# Fitting a minibinder to a single-stranded DNA-binding protein

A phenylalanine on a β-strand sat in the middle of this binding site, with small nonpolar residues beside it and charged ones around the rim. The site belonged to a single-stranded DNA-binding protein from Spirochaetia, and its partner was a helical minibinder of 94 residues. All structures and binding changes described here were predicted by computation, not observed in experiments.

Target sequence: MNNLNSVLLEGNLVRNPEEVIIGENATTMAKFGIAVNRYFKNAQAEPVEEVMFITIQAWGSLAKSCLQYLEKGRGVRVVGRLRQERWTDKDGGNRERIVVVAEHVEFKSDGSNKNKQESLPDEIPFDQEVAM

Starting binder sequence: GAERERLLRELIAAARRYLRLLQPYRDDEDYPLIAALLRAIENGRVPSPGEARDPIIAAMAFAYDHQEEMSEELFEAFQAFHRAIRRYYRFAQQ

Modelled complex:
């Protein structure tokens, strides 16, 4: 029985996806970081923006699609689940992080050469009524 | 107008602080592109959004790569700069 674990994110790639080959069967994983912008109003009703970074992992055919079509700056919408990764580093230290394992990745349109726009990566603003 | 000048002053201040805190990373592969943008802004020359796009993406890539070990002050300086330049461009688009 699986507990609920679902994450919806939208953001832009900060670098090209990295291909990682895992195991004796050469299973393909794509790894990439996305920047997720937030827009909210603080306690003084002043607009505030912030950016968060999160690592996305995609597997199998989805990984192959990500590696083929995604590049730095490209916008994506991701549906996935959180995964805790743990490992021991070279110095014997215990490390951990939270990543998103993608179940679906929508590749957003970035415009064509004919309709090229000089703009920064977009964000989806939403208001937070009280930040503090 | 007065609002544009205020936003510009805030952007210059944010760029100056971010560039100063970024100095320990001057050998990082992303530093030259980020620093060039920040220096231009420090001198009152705000490039177009298209010209700033790659340097800002480099700043985001830098923050992503170093987020686990960079100082809180440097990360906040990046956030403040990112916020200031987006407000400036949003105002200029009207």
């Amino acid at each position: 029985m699986n507990n609920l674990n679902s994450v919806l994110l939208e953001g832009n790639l900060v670098r090209n996806p990295e291909e990682v080959i895992i195991g004796e069967n050469a299973t393909t994983m794509a790894k990439f970081g996305i920047a997720v912008n937030r827009y909210f109003k603080n306690a003084q009703a002043e607009p505030v923006e912030e950016v968060m970074f999160i690592t996305i992992q995609a597997w199998g055919s989805l990984a192959k699609s990500c590696l083929q079509y995604l590049e730095k700056g490209r916008g994506v919408r991701v549906v996935g689940r959180l995964r805790q990764e743990r490992w021991t580093d070279k110095d014997g230290g215990n490390r951990e992080r939270i990543v998103v394992v993608a179940e679906h990745v929508e590749f957003k349109s970035d415009g064509s050469n004919k309709n090229k726009q000089e703009s920064l990566p977009d964000e989806i603003p939403f208001d937070q009524e009280v930040a503090m | 107008g007065a609002e544009r000048e205020r936003l510009l002053r805030e952007l210059i201040a944010a760029a100056r602080r971010y560039l100063r805190l970024l100095q320990p990373y001057r050998d990082d592969e992303d530093y030259p592109l980020i620093a060039a943008l920040l220096r231009a802004i420090e001198n009152g020359r705000v490039p177009s959004p298209g010209e700033a796009r790659d340097p800002i993406i480099a700043a985001m890539a830098f923050a992503y790569d170093h987020q686990e070990e960079m100082s809180e002050e440097l990360f906040e300086a990046f956030q403040a700069f990112h916020r200031a330049i987006r407000r400036y461009y949003r105002f200029a688009q009207q």

That phenylalanine was target F53, surrounded in the starting model by binder M60, A63 and Y64 from helix 3 and F75 and F78 from helix 4. At the rim, binder E29, D30 and D65 paired with target R15, while binder R86 and R90 paired with target E49. Each step mutated the current lead, meaning the best binder design up to that point.

## Around target R15

Step 1 made D65F and E68H. Binder D65 in helix 3 had formed a salt bridge with target R15, and loop residue E68 had grazed target R95. Against the starting design, the variant lost on predicted affinity and was dropped. The binder shifted, with F65 lying against target V14, G33 and F53, while H68 met target W87 and hydrogen-bonded to D127. The new packing apparently did not repay the lost charge pair.

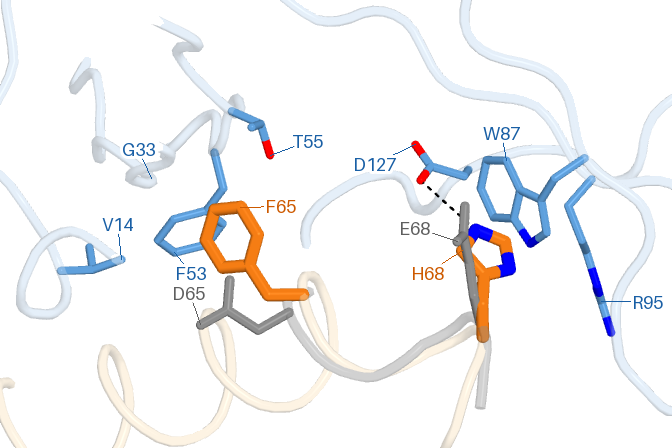
D65F and E68H near target V14, F53, W87 and D127, with the old binder laid onto the new pose, old side chains in gray, new ones in orange and target residues in blue. Only one of the repeated predictions is pictured each time, with dashes for its possible hydrogen bonds; the text follows the consensus of the predictions, so the two can differ.

Step 2 combined D30L, Y64K and F75I. Binder D30 in helix 2 had paired with target R15, and F75 had touched target F53. Binder Y64 had covered target V14, G33 and F53 while hydrogen-bonding to T55. The outcome was a large loss of predicted binding, and the lead stood. The variant could not be placed reliably, so its contacts were unknown. Putting a charge where a ring had covered nonpolar surface was one plausible cause.

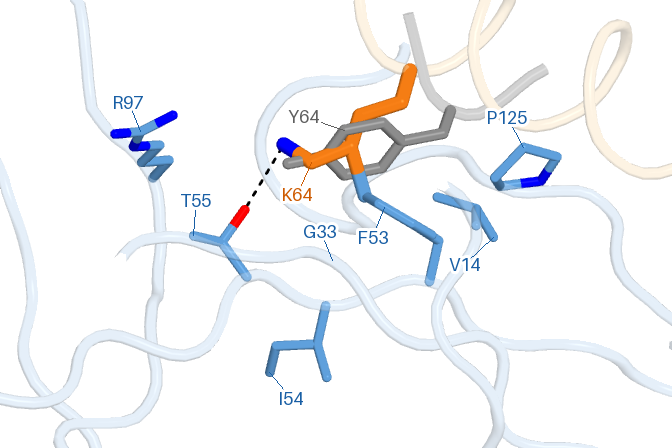
Y64K, shown with target V14, G33, F53 and T55.

Step 3 paired N43A, at a helix 2 position without lasting target contact, with D65E, at the aspartate that bridged to target R15. The thing to know about this pair was that it strengthened the modelled interaction, making it the current lead. Binder E65 kept the salt bridge and also rested against R15. Glutamate's extra methylene may have improved the reach, although N43A could have helped by stabilizing its helix.

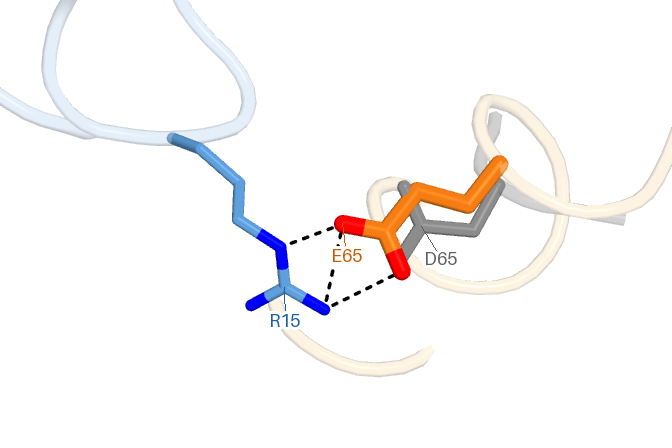
D65E beside target R15.

## The F53 patch and the neighboring strand

Step 4 made P55L in helix 3, and L74M and H82N in helix 4. Of the old residues, only H82 had steadily touched the target, at V51. Against the current lead, the variant lost heavily on predicted affinity and was set aside. Binder N82 merely brushed target N37, E49 and V51, and the whole binder moved. Its D30 gained a salt bridge to target K72, but Q79 lost its hydrogen bond to the backbone of target V51. The contacts did not reveal which mutation was responsible.

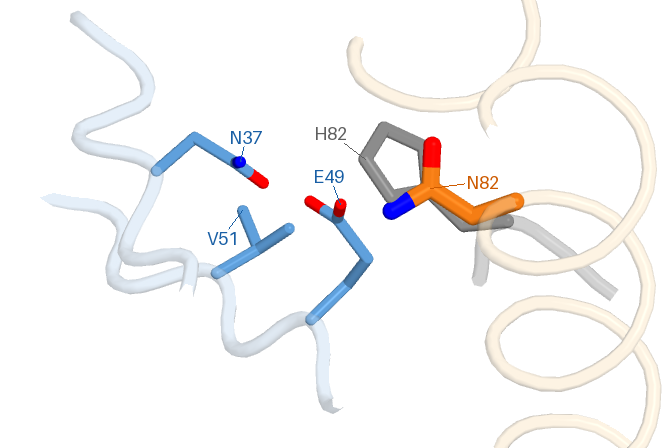
H82N among target N37, E49 and V51.

Step 5 made A59S and M60W in helix 3, where A59 had no regular target partner and M60 had leaned on target F53. The outcome was no real change in predicted binding, so neither mutation was kept. Binder W60 spread across target N12, V14, A35, F53, P121 and D122, but the binder lost packing at E65 and F75, along with Q79's backbone hydrogen bond. Those losses, or serine's weaker preference for helices, may have offset the broader coverage.

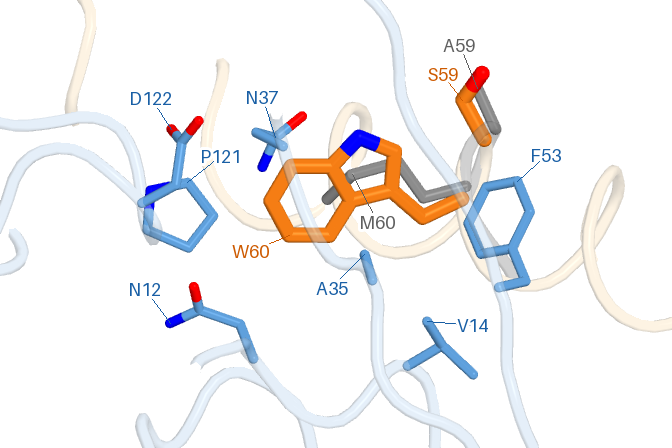
M60W and A59S, with target N12, V14, A35, F53 and P121.

Step 6 combined I56M and R90E. Binder I56 in helix 3 had touched target L120, and R90 in helix 4 had paired with target E49. These mutations greatly weakened the predicted interaction and were discarded. The binder changed position, and neither new residue held a target contact. Reversing the charge near E49 probably turned attraction into repulsion, though the lost L120 packing may also have mattered.

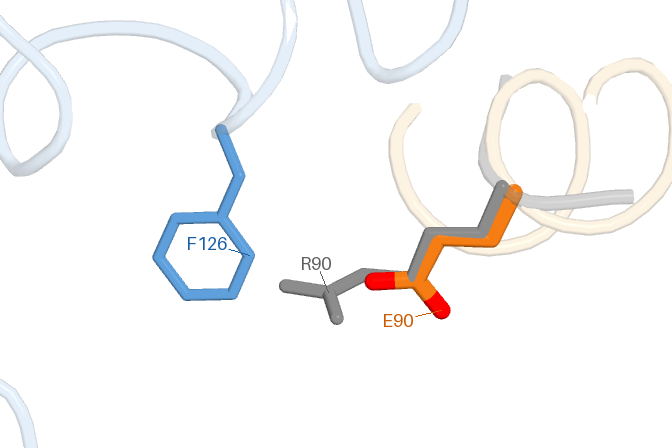
R90E with target F126, the old binder laid onto the new pose.

Step 7 brought together M60W, F75M and H82N. Binder M60 and F75 had both rested on target F53, and H82 on target V51. Against the current lead, this variant won on predicted affinity, and all three mutations were carried forward. Binder W60 covered target V14, A35 and F53, and I57 also reached V14. Binder M75 had no lasting contact, and N82 only skimmed target N37 and V51. The broad indole ring was the most visible addition, but the tie in step 5 suggested that its value depended on the accompanying mutations.

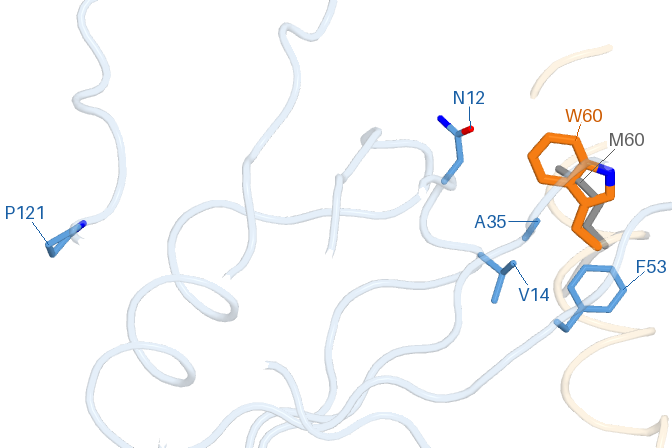
M60W near target V14, A35 and F53.

## Helix 3 against target V14 and R15

Step 8 made A61Q and R83Y. Binder A61 had nestled against target V14 and R15, while R83 in helix 4 had lain along target E49 and hydrogen-bonded to its backbone. The outcome was a steep loss of predicted binding, leaving the lead unchanged. Binder Q61 touched only R15, and I57 also lost V14. Binder Y83 lay on target P47, V48 and E49, bonding instead to the backbone of P47. Glutamine may have been too large for alanine's place, though the moved hydrogen bond was another candidate.

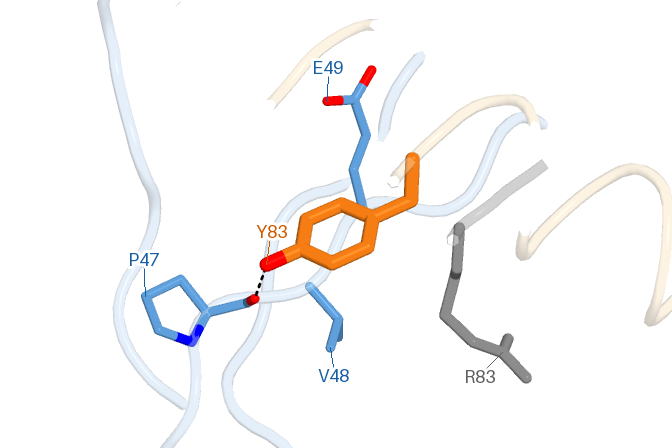
R83Y alongside target P47, V48 and E49.

Step 9 paired A61L, at the same alanine facing target V14 and R15, with E68N, at a loop glutamate that by then formed a salt bridge with target R95. The pair sharply weakened the modelled interaction and was not kept. Binder L61 retained both neighbors, but N68 hardly reached R95. Binder D30 also lost its bridge to target R15, and I57 its contact with target V14. Extra bulk at 61 may have disturbed its surroundings, compounding the loss of charge at 68.

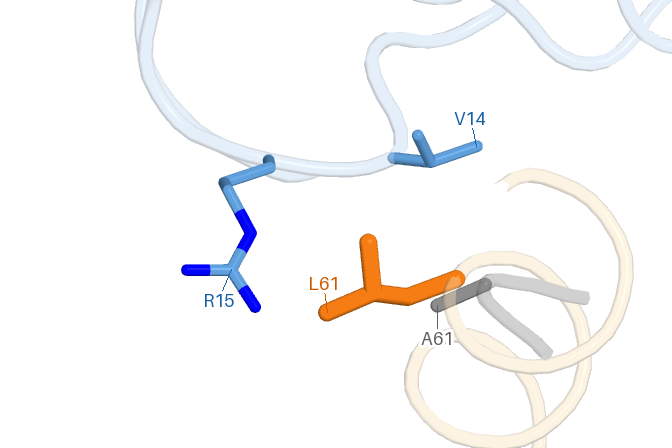
A61L beside target V14 and R15.

Step 10 made I57V and A63Y in helix 3. Binder I57 had touched target V14 and K72, and A63 had touched target F53. Against the current lead, the variant lost on computed affinity and was dropped. Both new residues kept the same partners, while binder W60 gained target N12 and R86 gained a bridge to target E123. The contacts did not explain this loss.

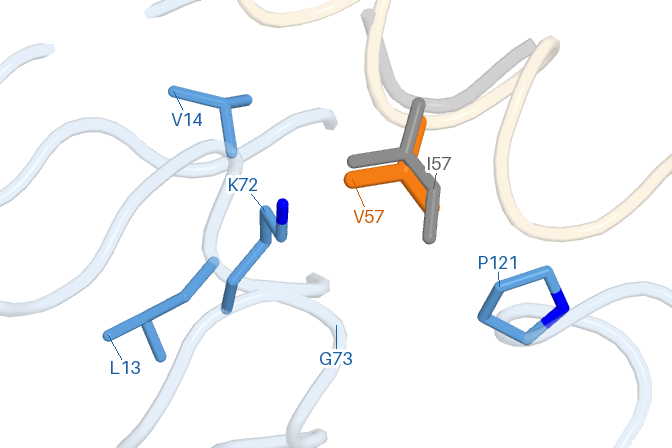
I57V with target V14, K72, G73 and P121.

## The acidic rim and the aromatic center

Step 11 combined P55L and R86K. Binder P55 had made no steady target contact, while R86 in helix 4 had paired with target E49 and hydrogen-bonded to Y39. The outcome was a gain in predicted binding, and this variant became the current lead. Binder K86 formed salt bridges with target E49 and D122, hydrogen-bonded to N37 and lay against L120. The shorter lysine perhaps fitted better among these residues. Binder L55 still had no target partner, but replacing a proline could have altered helix 3, so the credit could not be divided.

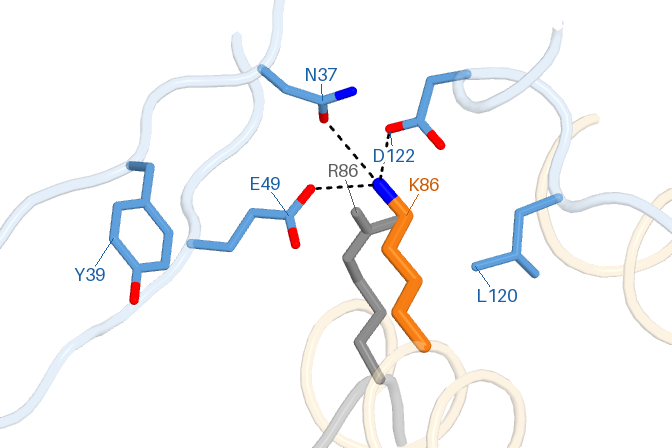
R86K among target N37, Y39, E49, L120 and D122.

Step 12 made P49L, W60S and K86N. Binder P49 in helix 3 had touched target E118, W60 had spanned target N12, V14, A35, F53 and P121, and K86 had linked target E49 and D122. Together the mutations greatly weakened the predicted interaction, and none was kept. Binder L49 lost touch with the target, S60 reached only F53, and N86 offered E49 a hydrogen bond in place of the salt bridges. Both lost nonpolar coverage and lost charge probably contributed.

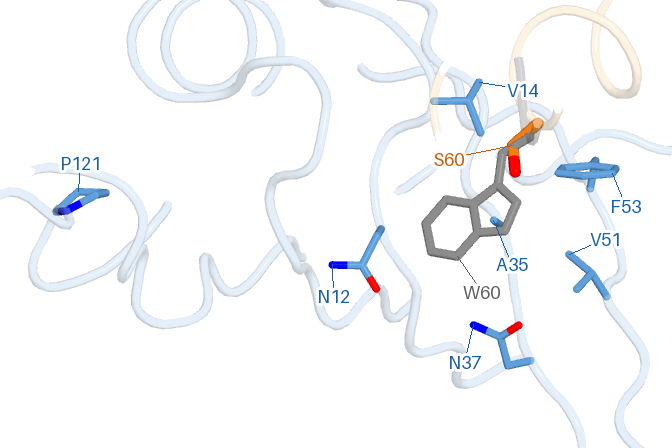
W60S with target N12, V14, A35, F53 and P121.

Step 13 introduced Y64F, Q79M and R90M. Binder Y64 had hydrogen-bonded to target T55, and Q79 in helix 4 to the backbone of target V51. Binder R90 had paired with target E49 and E123 and touched L120. Against the current lead, the variant lost badly on predicted affinity and was discarded. Binder F64 kept the ring's packing and M79 rested on V51, but both hydrogen bonds vanished, as did the one from binder R83 to target E49. Binder M90 held no contact. Nonpolar packing seemed a poor substitute for this set of polar interactions.

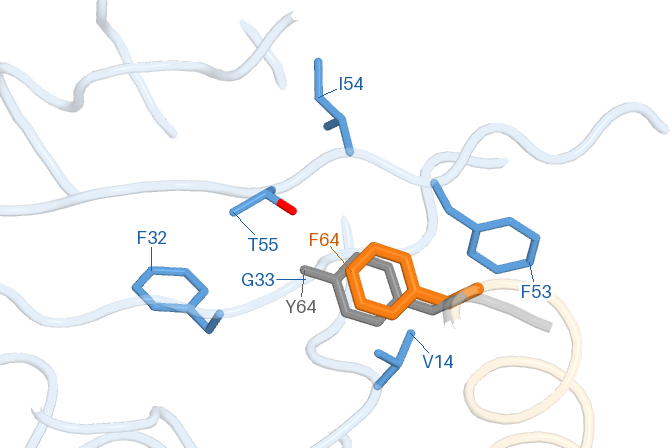
Y64F near target V14, G33, F53 and T55.

Step 14 made W60M and K86R, restoring the starting residues. Binder W60 had covered the patch around target V14, A35 and F53, and K86 had engaged target N37, E49, L120 and D122. The outcome was a large loss of computed binding, so the lead stayed. Binder M60 touched only F53, while R86 turned toward target E123 and F126. As in step 4, M60 sat alongside L55 and N82, which hinted that those residues suited the binder only with the larger ring at 60. The simultaneous change at 86 left this uncertain.

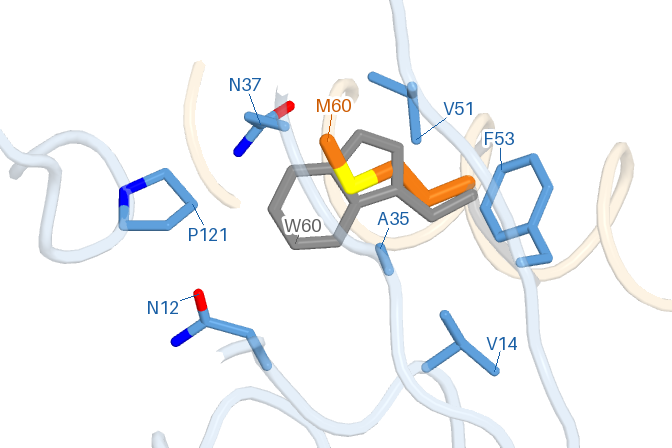
W60M with target N12, V14, A35, F53 and P121.

Step 15 paired Y64N with R90L. Binder Y64 had lain over target V14, G33 and F53 and bonded to T55, while R90 had bridged to target E49 and E123. The pair severely weakened the modelled interaction and was dropped. Binder N64 kept V14 and F53 but missed G33 and T55, and L90 found no steady partner. The bonds from binder Q79 and R83 to the target backbone also disappeared. Asparagine was probably too short to replace tyrosine, and leucine offered the acidic rim no charge.

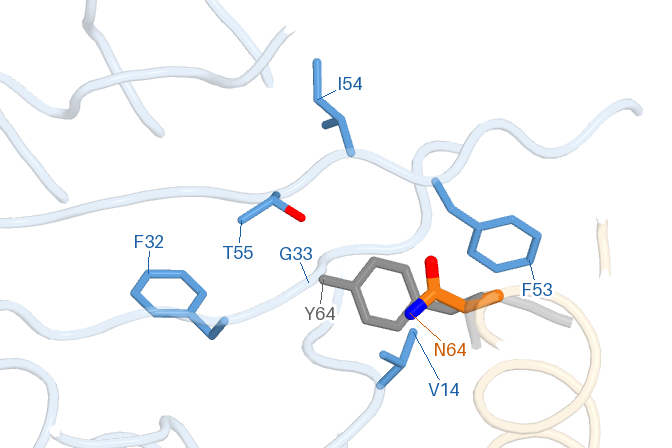
Y64N near target V14, G33, F53 and T55.

## The loops carrying target R15, K72 and L120

Step 16 made A61I and Y89F. Binder A61 had sat against target V14 and R15, and Y89 in helix 4 against target L120. Against the current lead, the variant lost by a wide margin on predicted affinity and was set aside. No dependable pose emerged from which to read contacts. Crowding at 61 would have fitted steps 8 and 9 as well, although each larger residue there had come with another mutation.

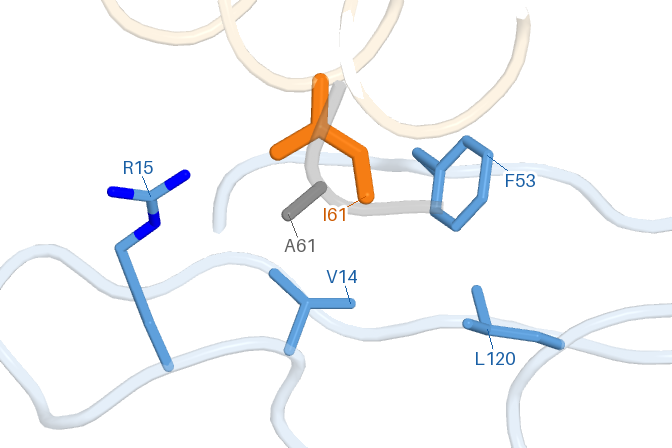
A61I with target V14, R15, F53 and L120.

Step 17 combined E29D and I57V. Binder loop residue E29 had paired with target R15, and I57 had touched target K72 and P121. The outcome was a loss of predicted binding, and the lead was retained. Binder D29 no longer held R15, and V57 kept K72 but not P121. Each side chain was a carbon shorter, so reduced reach was a likely explanation.

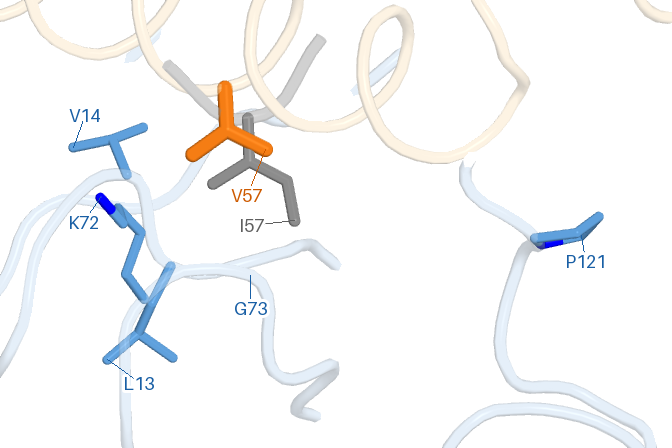
I57V beside target V14, K72 and P121.

Step 18 made I57D and R90L. Binder I57 had rested on target K72 and P121, and R90 had engaged target E49, L120 and E123. These mutations greatly weakened the predicted interaction and were not kept. In a shifted pose, binder D57 formed a salt bridge with K72, while L90 had no lasting contact. Binder W60, A61 and K86 lost target N12, V14 and N37, respectively. The new bridge, even with fresh hydrogen bonds to the target backbone, apparently could not replace the original packing and charge pairs.

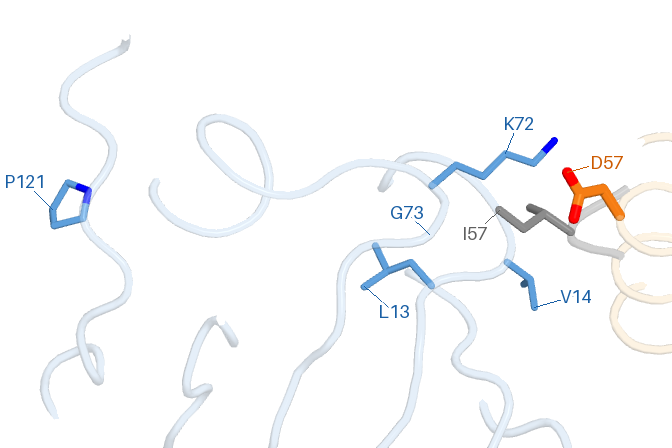
I57D beside target V14, K72 and P121.

## The whole interface

The best design overall came from step 11. It carried N43A, P55L, W60 from M60W, D65E, F75M, H82N and R86K, and was predicted to bind far better than the start, with a confidently modelled interface.

Final binder sequence: GAERERLLRELIAAARRYLRLLQPYRDDEDYPLIAALLRAIEAGRVPSPGEARDLIIAAWAFAYEHQEEMSEELMEAFQAFNRAIKRYYRFAQQ

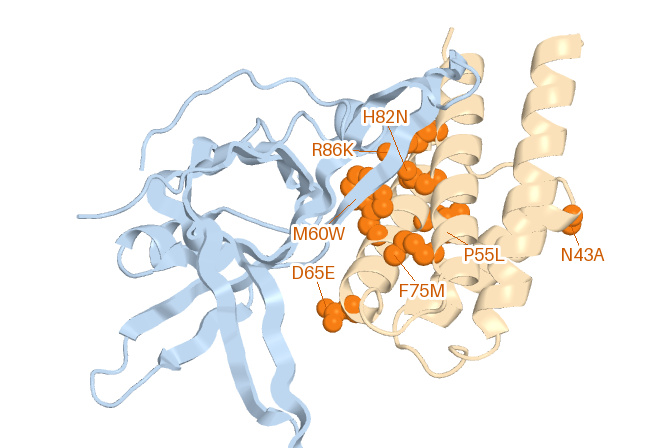
The final complex, with the target in pale blue, the binder in pale orange and side chains that differ from the start as orange spheres.

Because mutations always came in groups, the preferences at single positions remained inferences. At the center, the predictions favored broad aromatic coverage of target F53 and V14, supplied by binder W60 and by Y64 with its hydrogen bond to target T55. Binder F78 completed the packing on target V51 and F53. Nearby, the favored binder residues were isoleucine at 57 and small alanines at 61 and 63.

At the rim, the predictions favored complementary charges with suitable reach: binder E29, D30 and E65 for target R15, binder E68 for target R95, and binder K86 and R90 for target E49, D122 and E123. Binder Q79 and R83 added hydrogen bonds to the target backbone. The changes to avoid in the binder, on these predictions, were adding bulk at 61, shrinking 57 or 60, replacing the tyrosine at 64, and removing the positive charge at 86 or 90.